# Mutating a minibinder against PRTRC system protein E

Target, PRTRC system protein E from Bacteroidaceae: MFIEIADLMSDNDMLTLVVTKKDGIMSVSVLPKKVGLKDEAKNHLSPMVLRGTPEEIDQHFIRQVRSPLEKTIGMLTNMAVYEKSMEETIAKSKAATEAKKQEDAKKKAFTEKMKKVETLFNEKKISEAALLLKQASDMPCADKKQCEIMKSKIDVELNSGTLFVD

Starting binder, 65 residues: DDDFFFDLKPWQRQLKKRFMKFLKKQIKKIIKVFKDDDPEEVIKIIIEIFEKFMKNIEEFFDVSN

A model of the two together, with the target as the first chain:
């Protein structure tokens, strides 16, 4: 019997058997556990229960228990692999979310600076708008098209009332 | 021929309950990691992670045999 039980198990598996007998009838509870799993829920499965005479148990035990045990151990092993894979996926998603927050903050700072440039331009403070636009265009997240459009507007206003040196 | 008593339905139900408990635990981890983030972004991350995860383990819970 122990050779057949060993065949149901891999290295580092645990199999708990609880055997009771009353009035010639045996009850065998079978509880599999994979040692080294992190999931605390692994200790809360209901045992598989076989019941019969000693002869019936001896005849049927291995055949009846093999498939359910293989599926249970397989599930527990795969849950551990997926838990680790999911931890890695969560960490990558958190890093991506933090990177997006930093990028959005930079874009917001650029957008706010461009709003100030537009306000200065509309107030006819063209030199101040030009200076602030240069600061905005030097920002790492600057939208080059938006800066070029605004620069064109500023250059038109500078040209209409000033002498060029270039 | 022998009237040997072996019932797999409670074991199958417990296996499904354990998987659901595992999923619930992973959702709690995600919520904890992203607790200071926008709730709409957290929901998107949960959905994305679980779509990938469910494709990989569907065979364990869709095979009823």

The site on the target combined a strand, Met48 to Gly52, with neighbouring loops and a long helical stretch that included Met75, Met79, Tyr82, Met86 and Ile90. The binder paired a short N-terminal strand with the target's strand and laid two helices against the helical stretch.

Every structure and effect reported here was computed, not measured. Each design was compared with the parent, meaning the best design up to that point. All mutations were in the binder.

## The two helices and their connecting loop

Incorporating p.Asp37Gln and p.Phe53Leu was predicted to leave affinity about the same. Binder Asp37, in the loop between the helices, had formed salt bridges with target Lys94 and Lys101 while lying near the like charge of Glu98. Neutral Gln only grazed Lys94 and Thr97, giving up attraction and repulsion together. In helix 2, Leu53 kept the contact with target Tyr82 but lost Met86. The parent was retained.

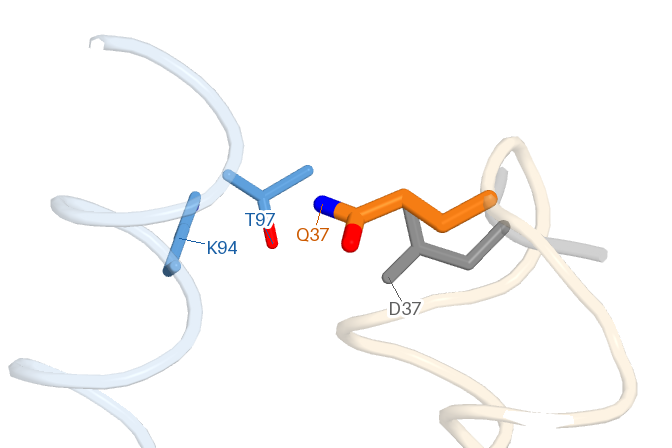
The p.Asp37Gln mutation near target Lys94 and Thr97, with the old binder laid onto the new pose (old side chain gray, new orange, target residues blue). In every panel, a dashed line is a polar contact in that particular model; a bond that most other predictions lack is treated as absent in the text.

For p.Leu8Ile with p.Ser64Leu versus the parent, the predicted binding advantage went to the variant. At the start of helix 1, Leu8 had rested on target Pro68, whereas Ile8 reached Met48 as well. Binder Asp7 also gained a backbone hydrogen bond to target Val49, extending the strand pairing. Neither Ser nor Leu at position 64, at the end of helix 2, made steady contact. The branching of Ile may have suited this nonpolar patch, but the mutations were not tested separately. Both were carried forward.

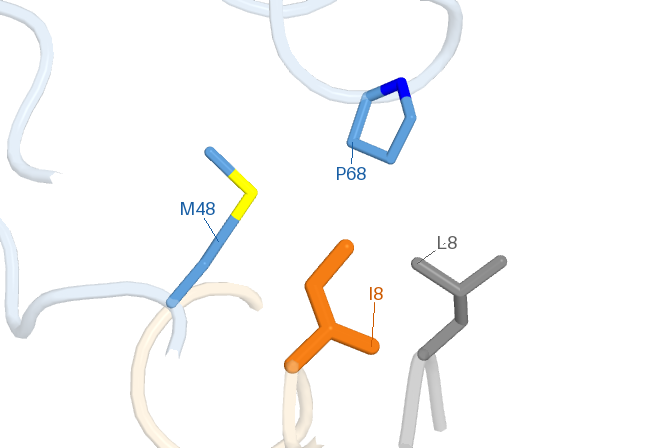
The p.Leu8Ile mutation beside target Met48 and Pro68.

With p.Trp11His, the binder was predicted to hold the target more firmly. Trp11, in helix 1, had lain against target Leu45, Ser46, Met48, Pro68 and Thr72. His kept Met48 and Thr72, reached Pro32, and hydrogen-bonded to Thr72 and the Ser46 backbone. The gain came even though binder Gln14 lost its hydrogen bonds to target His44 and Ser46. A smaller ring plausibly fitted better between the target's loop and helix. This design became the parent.

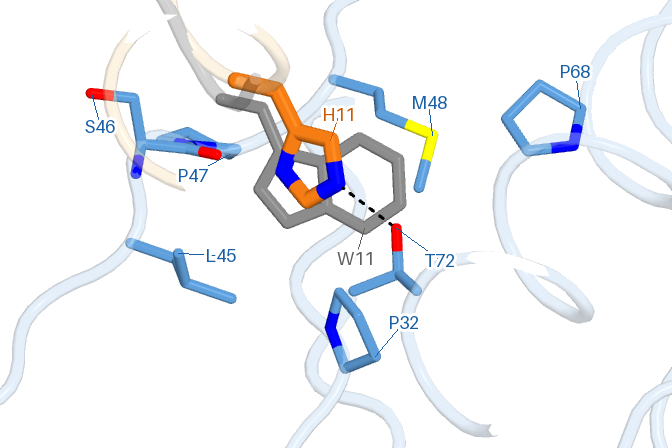
The p.Trp11His mutation among target Pro32, Leu45, Ser46, Pro47, Met48, Pro68 and Thr72.

The verdict on p.Pro10Leu with p.Lys52Leu was an equivalent binder, by prediction. In helix 1, Leu10 settled against target Ser46, which Pro had only brushed. In helix 2, Leu52 lost the faint contact that Lys had made with target Thr89. Both positions seemed too peripheral for a hydrophobic side chain to bury much surface, and neither mutation was kept.

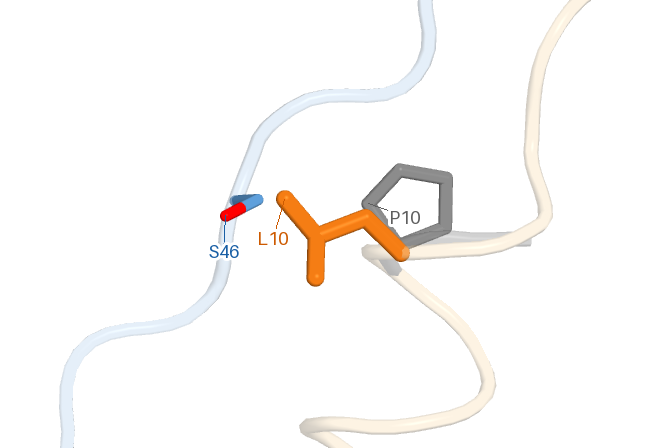
The p.Pro10Leu mutation next to target Ser46.

## Along the face of the helices

Introducing p.Val33Glu was not expected to alter affinity appreciably. Val33, late in helix 1, had packed against target Ile90 and Lys94, with a backbone hydrogen bond to the latter. Glu kept Ile90 and formed a salt bridge with Lys94, but binder Asp37 lost its own bridge to that lysine. One acid apparently just replaced another, and the parent stood.

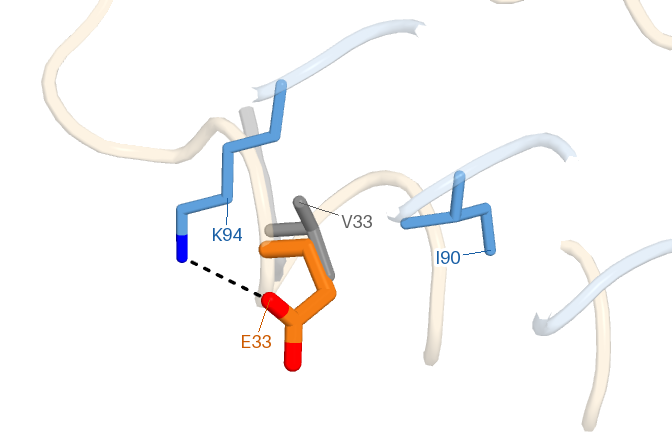
The p.Val33Glu mutation with target Ile90 and Lys94.

Between the parent and a design carrying p.Arg18Pro and p.Phe50Tyr, predicted binding favored the parent. Arg18, midway along helix 1, had hydrogen-bonded to the backbone of target Asn43 and stretched across Leu45, Leu76 and Met79. Pro touched only Ala41. Position 50, in helix 2, had no steady target contact with either ring. Proline is short and lacks the backbone NH that a helix needs, making it the likelier cause, though Tyr50 could have contributed. Both were discarded.

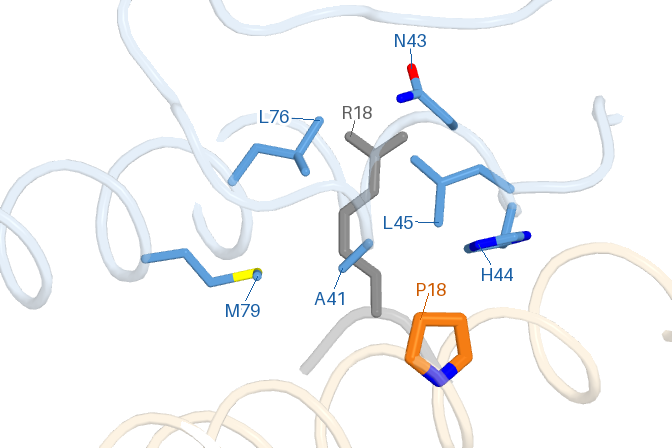
The p.Arg18Pro mutation with target Ala41, Asn43, His44, Leu45, Leu76 and Met79.

With p.Gln26Ser, the modelled binder held the target about as firmly as before. Both side chains at this helix 1 position touched target Met86. Binder Ile49 gained contact with that methionine, while binder Lys29 lost a salt bridge to target Glu83. The length of Gln appeared dispensable, but Ser offered no advantage and was not adopted.

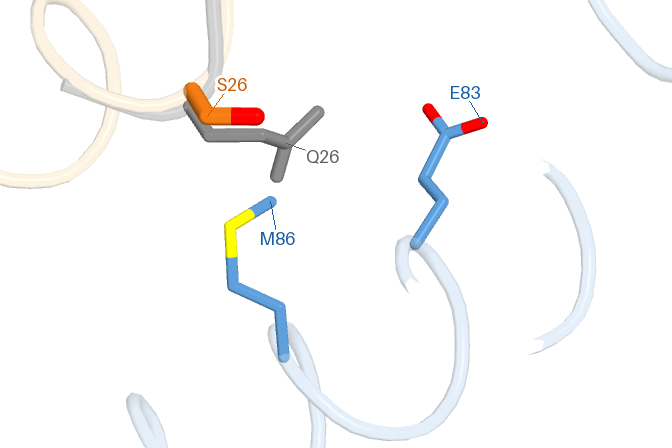
The p.Gln26Ser mutation near target Glu83 and Met86.

## The strand region and the helical contacts

The design combining p.Phe4Arg and p.Val33Leu came out as an equivalent binder in the prediction. Phe4, in the N-terminal loop, had nestled among target Leu50, Glu56, Ile57, His60 and Gln64, whereas Arg barely reached Arg51. Neighbouring binder Phe5 picked up Arg51, Glu56 and His60, which may explain why so much lost packing cost so little. In helix 1, Leu33 kept target Ile90 but lost Lys94. The parent was unchanged.

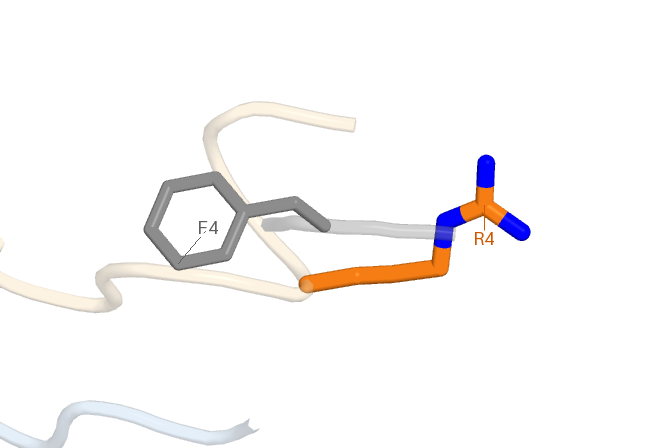
The p.Phe4Arg mutation, with the old binder laid onto the new pose and no target residue close enough to draw.

Incorporating p.Asn56Tyr was predicted to reduce affinity sharply. Asn56, in helix 2, had packed against target Tyr82 and hydrogen-bonded to it. The variant could not be placed on the target with confidence, so its contacts were unknown. A bulky ring may have disturbed how helix 2 sat against Tyr82, but that remained an inference. The mutation was dropped.

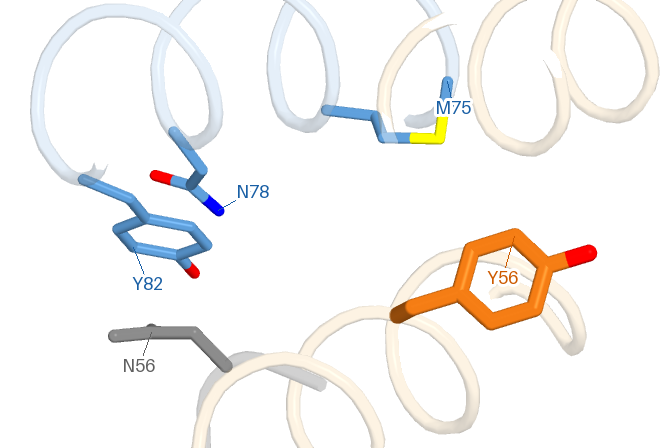
The p.Asn56Tyr mutation, with the variant laid onto the earlier design's pose near target Met75, Asn78 and Tyr82.

For p.Asp7Leu versus the parent, predicted binding was a tie. Position 7, in the binder's strand, hydrogen-bonded to target Val49 from backbone to backbone with either residue. Such pairing can tolerate very different side chains, which probably explained the result. Asp stayed.

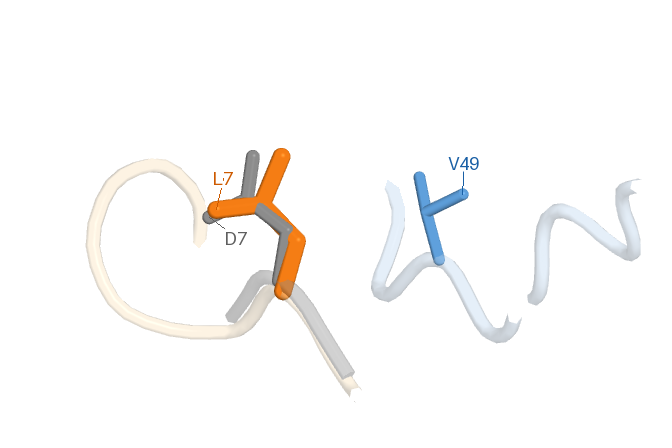
The p.Asp7Leu mutation opposite target Val49.

With p.Phe5Tyr, the binder's computed hold on the target was much the same. This strand residue kept its backbone hydrogen bond to target Arg51, and the Tyr ring added some packing against that arginine. Again the main chain seemed to matter more than the side chain, and Phe was retained.

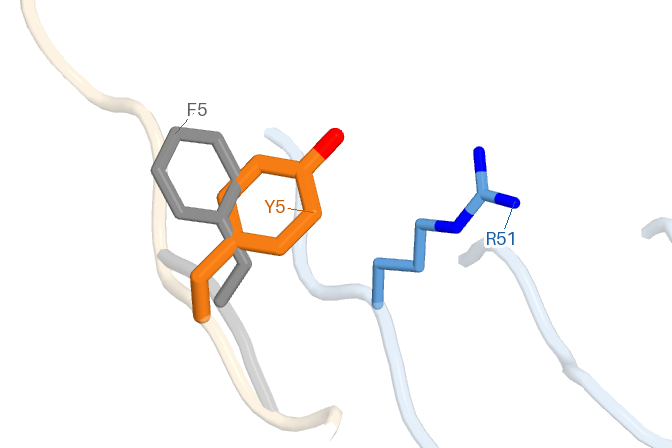
The p.Phe5Tyr mutation beside target Arg51.

## The ring positions of helix 1

The predicted verdict on p.Phe22Val was an impaired binder. Val still touched target Met79 and Glu83, as Phe had from the middle of helix 1. Elsewhere, binder Lys29 lost its salt bridge to Glu83 and binder Phe53 lost target Ser85. The same salt bridge had vanished without penalty in the Ser26 design, so the likelier explanation was that Val covered less surface and favored a helix less. Phe22 was kept.

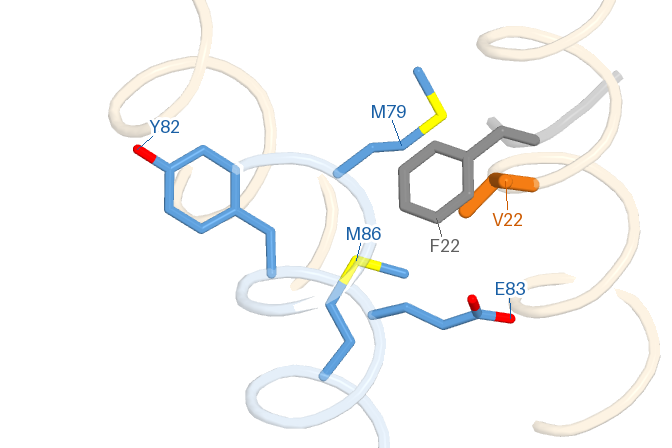
The p.Phe22Val mutation with target Met79, Tyr82, Glu83 and Met86.

Incorporating p.His11Phe and p.Arg18Tyr was predicted to boost affinity greatly. Phe11 gave up the hydrogen bonds of His and packed against target Pro32, Ser46, Pro47, Met48 and Thr72. Tyr18 lost target Asn43 and Leu45, kept Leu76 and Met79, and gained Leu37. Both surroundings were rich in nonpolar side chains, so burying aromatic rings there plausibly outweighed the lost hydrogen bonds. Phe also shared the compact size of His, consistent with the earlier preference over Trp. The credit could not be divided, and both mutations entered the new parent.

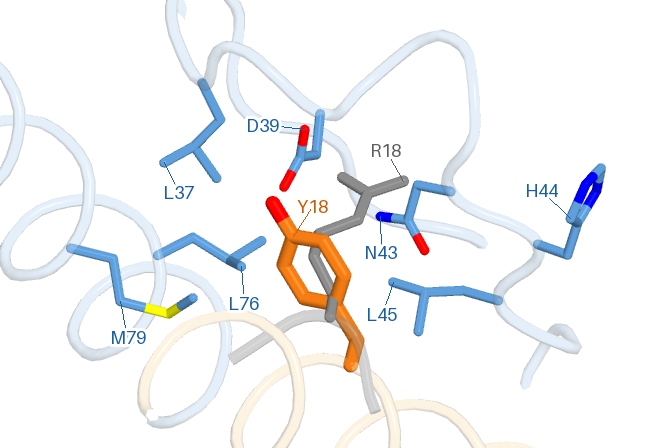
The p.Arg18Tyr mutation with target Leu37, Asp39, Asn43, His44, Leu45, Leu76 and Met79.

## The N-terminal loop and the helical surfaces

Setting p.Asp3Arg with p.Phe50Gln against the parent gave the parent a large advantage in predicted binding. Asp3, in the N-terminal loop, had packed against target Ile25 despite the nearby negative charge of Glu56. Arg lost Ile25 and only skimmed Arg51, Gly52, Thr53 and Glu56. In helix 2, Phe50 had by now come to rest on target Tyr82, a contact Gln did not keep. Binder Val42, Ile46 and Ile57 also lost contacts, suggesting that helix 2 had shifted. Either mutation could have been responsible, and neither was kept.

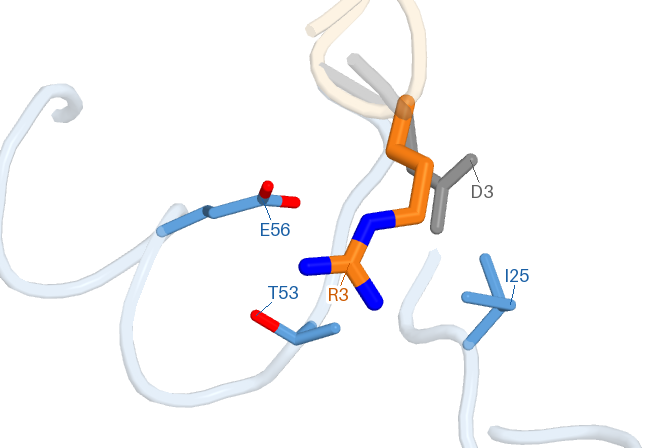
The p.Asp3Arg mutation with target Ile25, Thr53 and Glu56.

With p.Asp3Arg and p.Lys29Tyr, the binder was predicted to hold the target far less firmly. This time Arg3 formed a salt bridge with target Glu56, but it again lost Ile25, and binder Asp1 lost its backbone hydrogen bond to Glu56. In helix 1, Tyr29 traded the salt bridge to target Glu87 for packing on Ile90. Arg3 was common to two large losses, which made it suspect, although it was never tested alone. The parent remained.

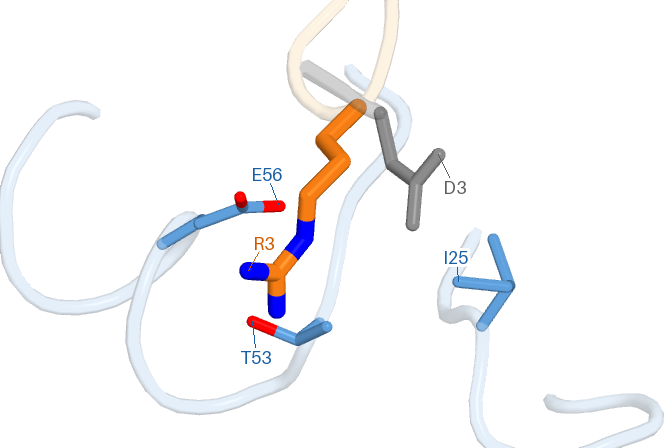
The p.Asp3Arg mutation, here in the Tyr29 design, with target Ile25, Thr53 and Glu56.

For p.Glu41Tyr, the computed verdict was an equivalent binder. Neither Glu nor Tyr at this helix 2 position made steady contact with the target, so the ring presumably had nothing to contribute. It was not carried forward.

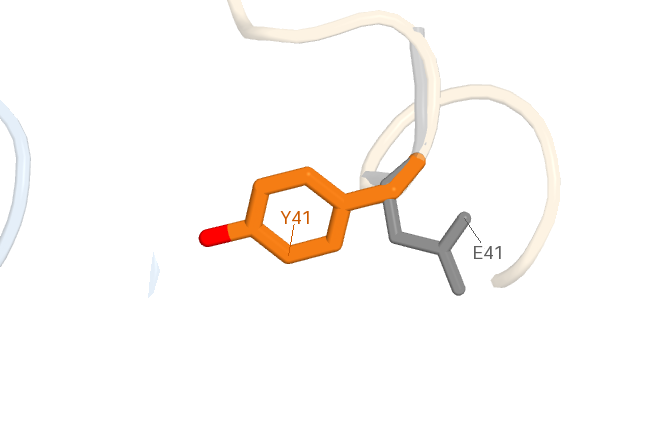
The p.Glu41Tyr mutation, with no target residue close enough to draw.

Introducing p.Phe11Asn and p.Asn56Tyr was expected to lower affinity steeply. In helix 1, Asn11 hydrogen-bonded to the backbone of target Ser46 and kept Met48, but lost Pro32, Pro47 and Thr72. In helix 2, Tyr56 packed against target Tyr82, where this parent's Asn had only brushed Asn78. Binder Tyr18 and Phe19 also lost target Leu37 and Met79, respectively. Because Tyr56 alone had caused a large predicted loss in an earlier parent, the drop could not be pinned on Asn11. Both were rejected.

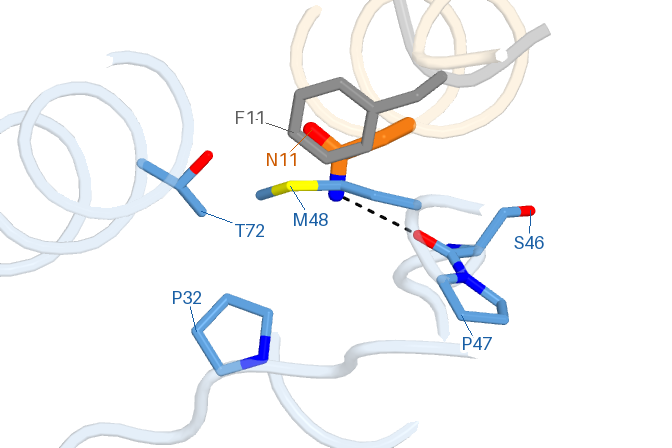
The p.Phe11Asn mutation among target Pro32, Ser46, Pro47, Met48 and Thr72.

## The interface as a whole

The best design was the one that introduced Phe11 and Tyr18. It differed from the start by p.Leu8Ile, p.Trp11Phe, p.Arg18Tyr and p.Ser64Leu. Its predicted binding was far better than that of the starting binder, and its interface was modelled with confidence.

Final binder: DDDFFFDIKPFQRQLKKYFMKFLKKQIKKIIKVFKDDDPEEVIKIIIEIFEKFMKNIEEFFDVLN

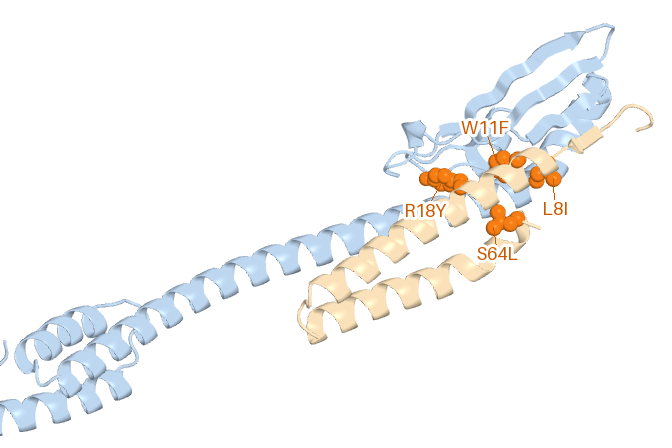
The whole final complex, with the target pale blue, the binder pale orange and side chains that differ from the start as orange spheres.

The predictions favored a largely hydrophobic binder face with well-sized rings. Position 11 suited a single ring beside target Pro32, Met48 and Thr72. Position 18 carried Tyr against target Leu37, Leu76 and Met79, although its benefit was seen only together with Phe11. Position 22 preferred Phe to Val over target Met79 and Glu83. Around these, binder Ile8 covered target Met48 and Pro68, while Ile49, Phe50, Phe53, Ile57, Phe60 and Leu64 lined the target helix from Met75 to Thr89. Strand positions 5 and 7 supplied backbone hydrogen bonds to target Arg51 and Val49 and tolerated the side chains tried.

The predictions argued against Tyr at binder position 56 and Val at 22. Less certainly, since each came with another mutation, they disfavored Arg3, Asn11, Pro18, Tyr29 and Tyr or Gln at 50. Rearranging peripheral salt bridges or adding hydrophobic side chains at the rim brought no predicted gain. The favored binder kept its strand paired with the target's and filled the nonpolar patches beneath helix 1 with closely fitting aromatic and aliphatic side chains.